# Side-chain recognition on the helices of a minor capsid protein

A helical surface offers a binder a difficult mixture. Its nonpolar side chains lie among amides, hydroxyls and charges, so covering the former risks stripping water from the latter without supplying a new partner. The target here is a minor capsid protein, and the binder is a 70-residue miniprotein whose two helices lie along the target's helices.

Target sequence: MQERDNLYFNLPDATEKLAAELMEIAKKVSEGLGEIGDLSKIQEEIQAIQGNVDSLSGQIGLKASAADLEKVSGQVTSLTKTVSGKADSTRVKTVEDNITAINSTLASKADATRVKAVEDSVTAINNTLPNKADATRVKTVEDSITSINSTLKNKADTSAITDIQTKIDDLTSRVAALEDKPSS

Starting binder: SRREEAIRKYKRTIDLLKSVIRVLEELAERARRKGDPISLQIAEQLESLVEGLKELIRQHEEQLREIEAQ

Predicted structure:
Amino acid sequence: MQERDNLYFNLPDATEKLAAELMEIAKKVSEGLGEIGDLSKIQEEIQAIQGNVDSLSGQIGLKASAADLEKVSGQVTSLTKTVSGKADSTRVKTVEDNITAINSTLASKADATRVKAVEDSVTAINNTLPNKADATRVKTVEDSITSINSTLKNKADTSAITDIQTKIDDLTSRVAALEDKPSS
Amino acid sequence: SRREEAIRKYKRTIDLLKSVIRVLEELAERARRKGDPISLQIAEQLESLVEGLKELIRQHEEQLREIEAQ
């Protein structure tokens, strides 16, 4: 941060130093053209100064690019905050479509017989294990589903989409664990 | 005041670069008149420096415009 600003505010000072070096080499060239000095050594000094000119021009370009990047980064941050509050419509539509597909899968893959069998099993479990951890686990699953629905109503952002996928994965694992659980 | 100081420094520096360019252009012309192979190479090098300095002026003028617009 501070080093980027130093070149921006110190550019005239760096350029004045370069100008002084250029005037020193100009004096040497003027003397060398009068056949007093060694022009080959002066050529090497000119090449070094050309390198300094190119380096200064490059540093100015890099600082301008860094400033442009910081401006874009700030714009992205502001847009991200706006989108977090109102979510990109394409991403919201994708999440809505995925939720619709998930709900259809949950509803349409559970036929009435399987739902009835699960309900009867839940009833039997409730009768056998009243007030036990299993009732607590079912409540937790119901609460997770409610939380997923609430999260989607709150105009999901990237973080909220990640939360939904995590919750879906957890539900999948918990269903698998219930399927592996021995019946009494 | 700090903004006004920066504007003055940029304008002075741009004028300084223009003055340096004039000196280098004269020396490049002298070197071409001398005409031997080393002097011609020096002329080409000085002319390249002038092009680099013109780009520095453009960059300084761009920064000056940004400061003035603030």

All structures are computed, and each change in binding reflects a model's assessment of the predicted interface, not a measurement. Each variant is made from the running best and compared with it. Mutations always refer to the binder.

1. R2P is computed to be neutral. Near the start of the binder's first helix, arginine and proline alike only graze target F9, so little is at stake. The starting design remains the running best.

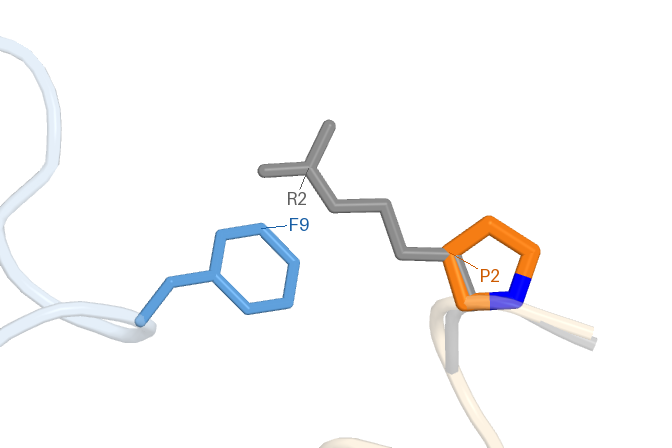
R2P beside target F9, with the old side chain gray, the new one orange and target residues blue. These views use one predicted model apiece and draw its polar contacts as dashes; some don't hold up in repeat predictions, and the text doesn't count them.

2. E66D also makes no appreciable computed difference and is dropped. Near the end of the second helix, neither acid holds a steady contact with the target, which is consistent with the shorter chain costing nothing.

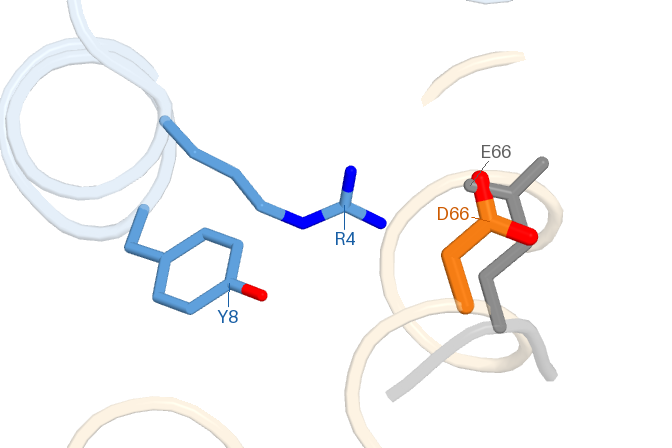
E66D with target R4 and Y8.

3. Together, L53Y, Q59G and Q63I are computed to be strongly unfavorable. In the second helix, binder L53 had rested on target L22, binder Q59 had hydrogen-bonded to target S57 and touched target I60, and binder Q63 had grazed target L11. The model cannot place the variant reliably, so its contacts are unknown. Crowding by tyrosine and helix weakening by glycine are both plausible, but neither is tested alone.

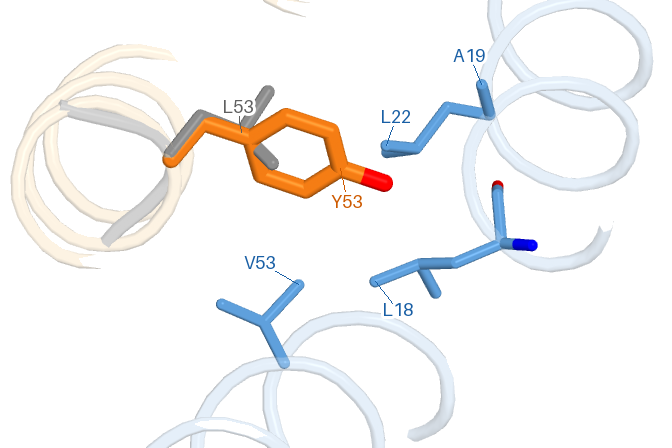
L53Y near target L18, A19, L22 and V53, with the variant laid onto the earlier pose.

4. The pair R30L and I38V is computed to be neutral and is not kept. Leucine gives up arginine's hydrogen bonds to target S30 and only brushes target L33, while valine loses isoleucine's contact with target L39. The pose shifts, breaking hydrogen bonds to target Q43 but adding a salt bridge from binder K9 to target E16. Gains and losses may offset each other.

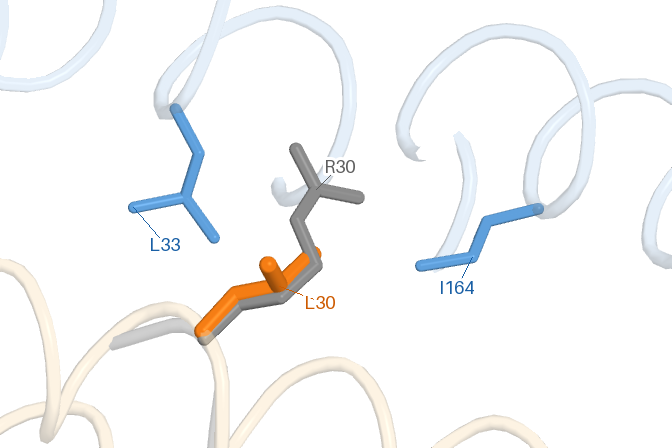
R30L with target L33 and I164, with the old binder laid onto the new pose.

5. Q63L with E66Y is computed to be favorable. Two polar residues that hardly engaged the target give way to a leucine against target L7, I60 and A64 and a tyrosine against target L7 and A67. The end of the second helix now bridges two target helices, and burying this nonpolar surface probably explains the gain, though the shares cannot be separated. Both mutations enter the running best.

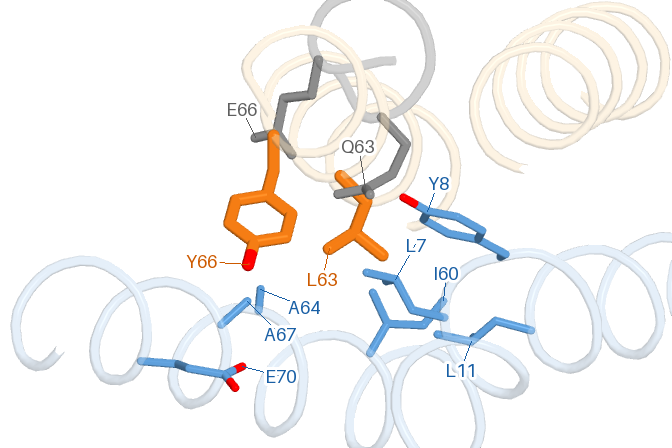
Q63L and E66Y among target L7, I60, A64 and A67.

6. The computed effect of L49M is unfavorable, and leucine stays. Midway along the second helix, methionine keeps leucine's contacts with target L22, I46, I49 and Q50 and also reaches target V53. The local contacts therefore do not explain the loss, although a flexible chain may pay more to settle where a branched one already fits.

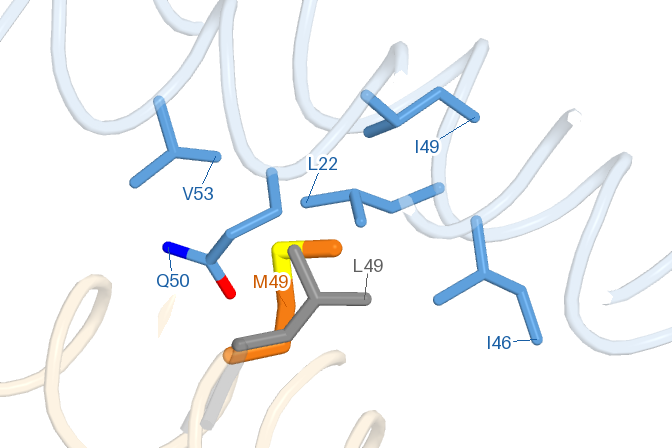
L49M with target L22, I46, I49, Q50 and V53.

7. I42T is computed to be favorable and is carried forward. Early in the second helix, isoleucine lay against target L39 and Q43, whereas threonine hydrogen-bonds to that glutamine. Binder L46 also gains contact with target V29. A small hydroxyl-bearing residue seems to suit the neighboring amide better than a hydrocarbon does.

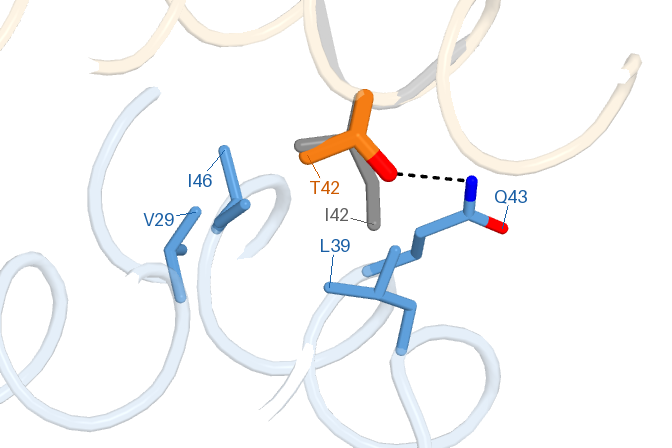
I42T with target V29, L39, Q43 and I46.

8. At the same position, T42W is computed to be strongly unfavorable, so threonine remains. The indole spreads over target V29, G32, L33, L39, I42 and Q43, but the threonine hydrogen bond disappears and binder Q45 loses its hold on target Q43 and I46. The ring probably wins its contacts by displacing better ones.

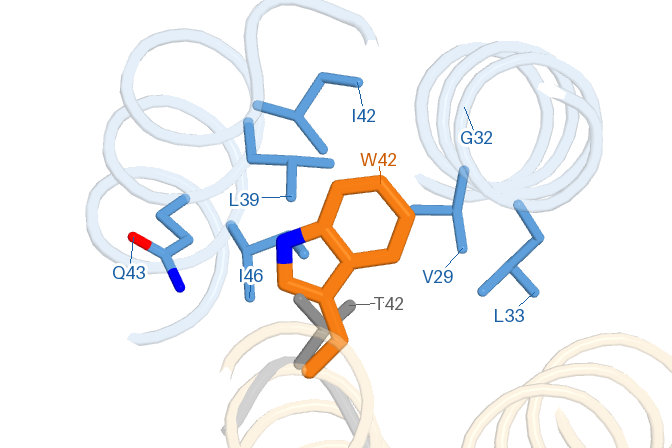
T42W among target V29, G32, L33, L39, I42 and Q43.

9. The combination of Q41L, E55K and L56M is computed to be favorable and becomes the running best. Leucine at binder position 41 settles against target Q43, which glutamine had only skimmed. Lysine, like the glutamate before it, makes glancing contact with target S57. Methionine trades target V53 for L18 while keeping target L56 and S57. Closer packing may be responsible, but no single mutation can be credited.

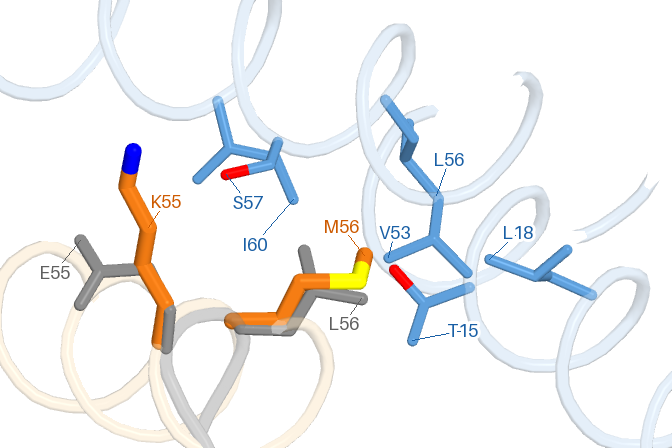
L56M and E55K with target L18, V53, L56 and S57.

10. Q45L and Y66Q together prove strongly unfavorable in the computation and are discarded. Leucine still touches target Q43 and I46, and adds Q47, but cannot make glutamine's hydrogen bond to the backbone of target Q43. At binder position 66, glutamine forfeits tyrosine's packing on target L7 and A67 and its hydrogen bond to target E70. Either loss could matter.

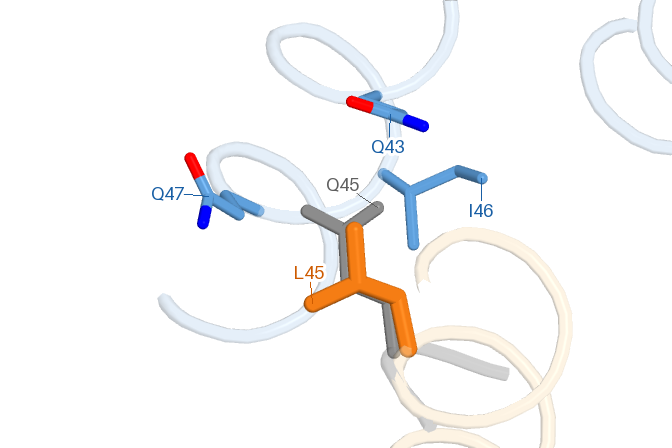
Q45L with target Q43, I46 and Q47.

11. S19E is computed to have essentially no effect, and serine is retained. This first-helix position makes no lasting target contact with either residue, so the added charge presumably stays in water.

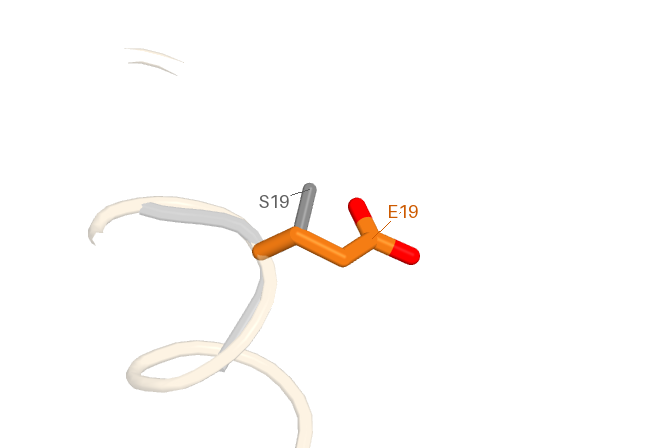
S19E, with no target residue near enough to draw.

12. Combining S48T, H60A and L63Q is computed to be strongly unfavorable, and none is kept. Threonine loses serine's hydrogen bond to target Q50, alanine loses histidine's hydrogen bond and packing with target T15, and glutamine lets go of target L7. The second helix is loosened at three points, and the penalty cannot be assigned to any one.

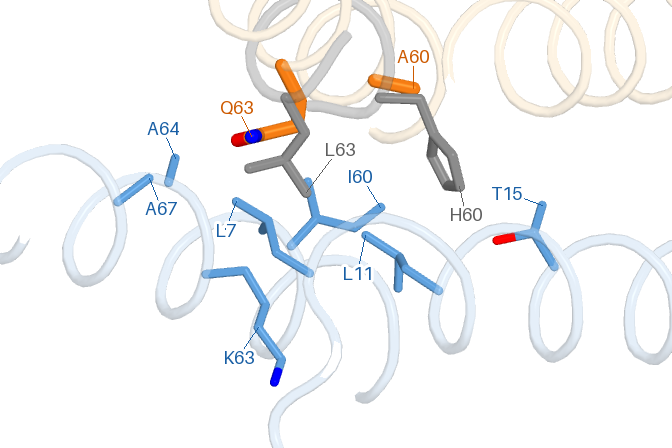
L63Q and H60A with target L7, T15, I60, K63 and A64.

13. For R30K, L53P and K55Y, the computed result is unfavorable, leaving the running best unchanged. Lysine lacks arginine's hydrogen bonds to target S30, and proline scarcely reaches target L22 and V53, where leucine had packed. Tyrosine gains contact with target S57 and I60 and a hydrogen bond to the backbone of target G61. Proline, with no backbone NH, fits poorly in mid-helix and is a likely but unproven cause.

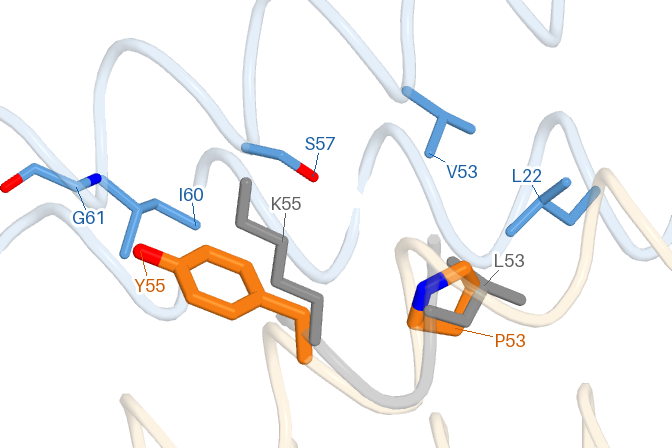
K55Y and L53P with target L22, V53, S57, I60 and G61.

14. K55H is computed to be neutral and is set aside. Histidine, like lysine, only brushes target S57, suggesting that neither side chain contributes much at this edge of the interface.

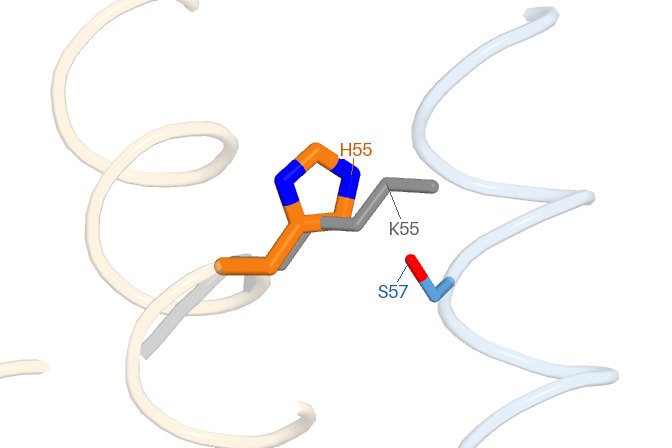
K55H beside target S57.

15. Exchanging one isomer for another, L27I is computed to be unfavorable, and leucine is kept. Both residues meet target A26, V29 and S30 from the first helix, so the contacts offer little explanation. Branching nearer the backbone may alter the fit between the helices, and binder L53 does lose touch with target V53.

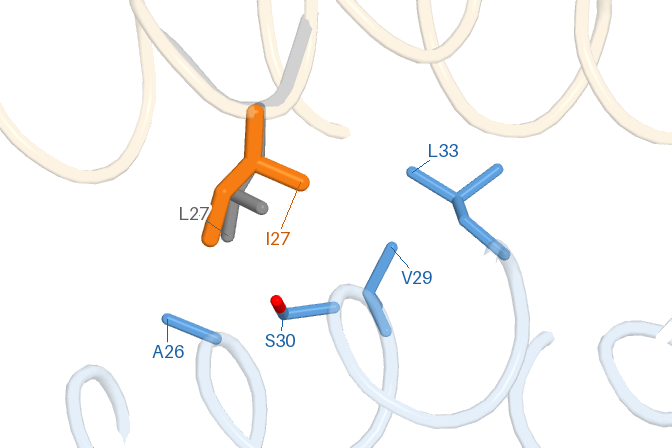
L27I with target A26, V29, S30 and L33.

16. M56I comes out about even in the computation, and methionine stays. Isoleucine keeps target L56 and S57 and exchanges target L18 for V53 and I60. This patch appears to accept more than one aliphatic shape.

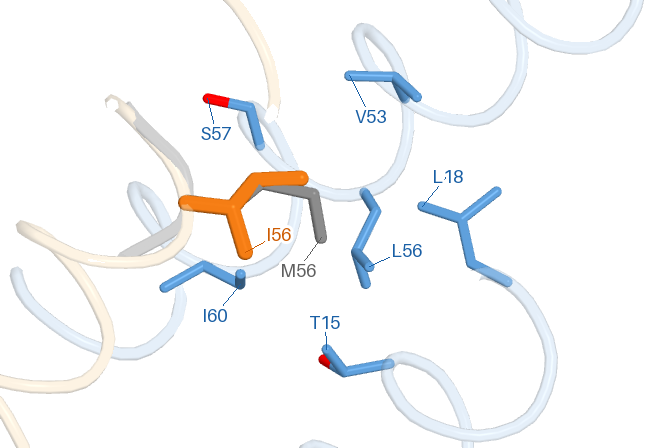
M56I with target L18, V53, L56, S57 and I60.

17. T13N is computed to be neutral and is not adopted. In the first helix, threonine touches target P12 and T15 and hydrogen-bonds to target E16. Asparagine keeps T15 and bonds to the backbone of P12 instead, so one polar contact may stand in for another. Binder K9 also loses its salt bridge to target E16, without evident net cost.

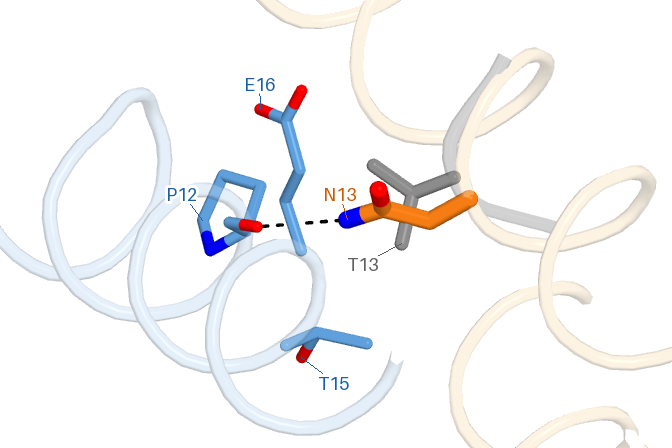
T13N with target P12, T15 and E16.

18. K9F with I67F is computed to be strongly unfavorable, and both are dropped. Phenylalanine at binder position 9 lies against target F9, P12, D13 and E16, but cannot replace lysine's salt bridges to the two acids. At position 67 the ring meets target L7 and Y8, as isoleucine did, while binder Y66 loses target L7. Covering carboxylates without a countercharge may be costly, as may crowding at the helix end.

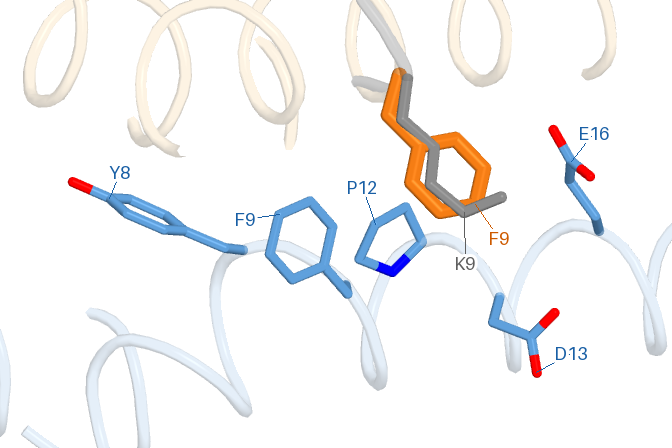
K9F with target F9, P12, D13 and E16.

The best design overall is variant 9, which carries Q41L, I42T, E55K, L56M, Q63L and E66Y. Its predicted binding is far better than that of the start, and its interface is modelled with confidence.

Final binder: SRREEAIRKYKRTIDLLKSVIRVLEELAERARRKGDPISLLTAEQLESLVEGLKKMIRQHEELLRYIEAQ

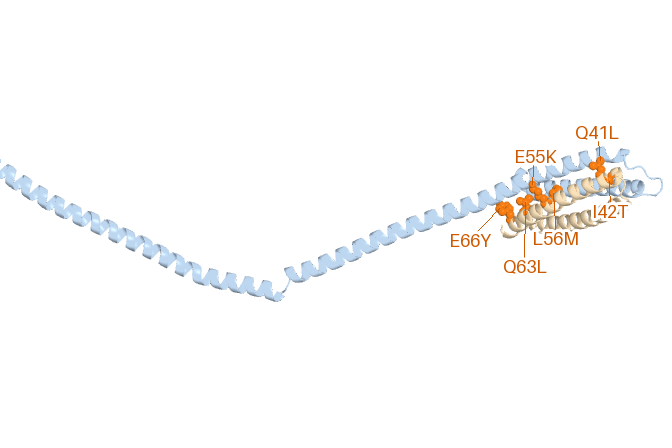
The final complex, with the target pale blue, the binder pale orange and side chains that differ from the start as orange spheres.

Against this target, the predictions favor a long nonpolar seam with polar partners along its edges. Binder L27 suits target A26, V29 and S30, and binder L49 suits target L22, I46 and I49; even close substitutes fare worse at both. Binder L53 continues the seam, position 56 accepts methionine or isoleucine, and L63 and Y66 are favored as a pair over target L7 and the nearby alanines.

Beside target Q43, the predictions favor a small hydrogen-bonding residue at binder position 42. On the weaker evidence of combined mutations, they also favor keeping binder K9 by target D13 and E16, binder Q45 by target Q43, binder S48 by target Q50, binder Q59 by target S57 and binder H60 by target T15. Binder positions 2, 13, 19 and 55 tolerate the single changes tried. The features to avoid are a bulky ring at position 42 and, less certainly, proline or glycine within the second helix and hydrocarbon in place of a paired charge.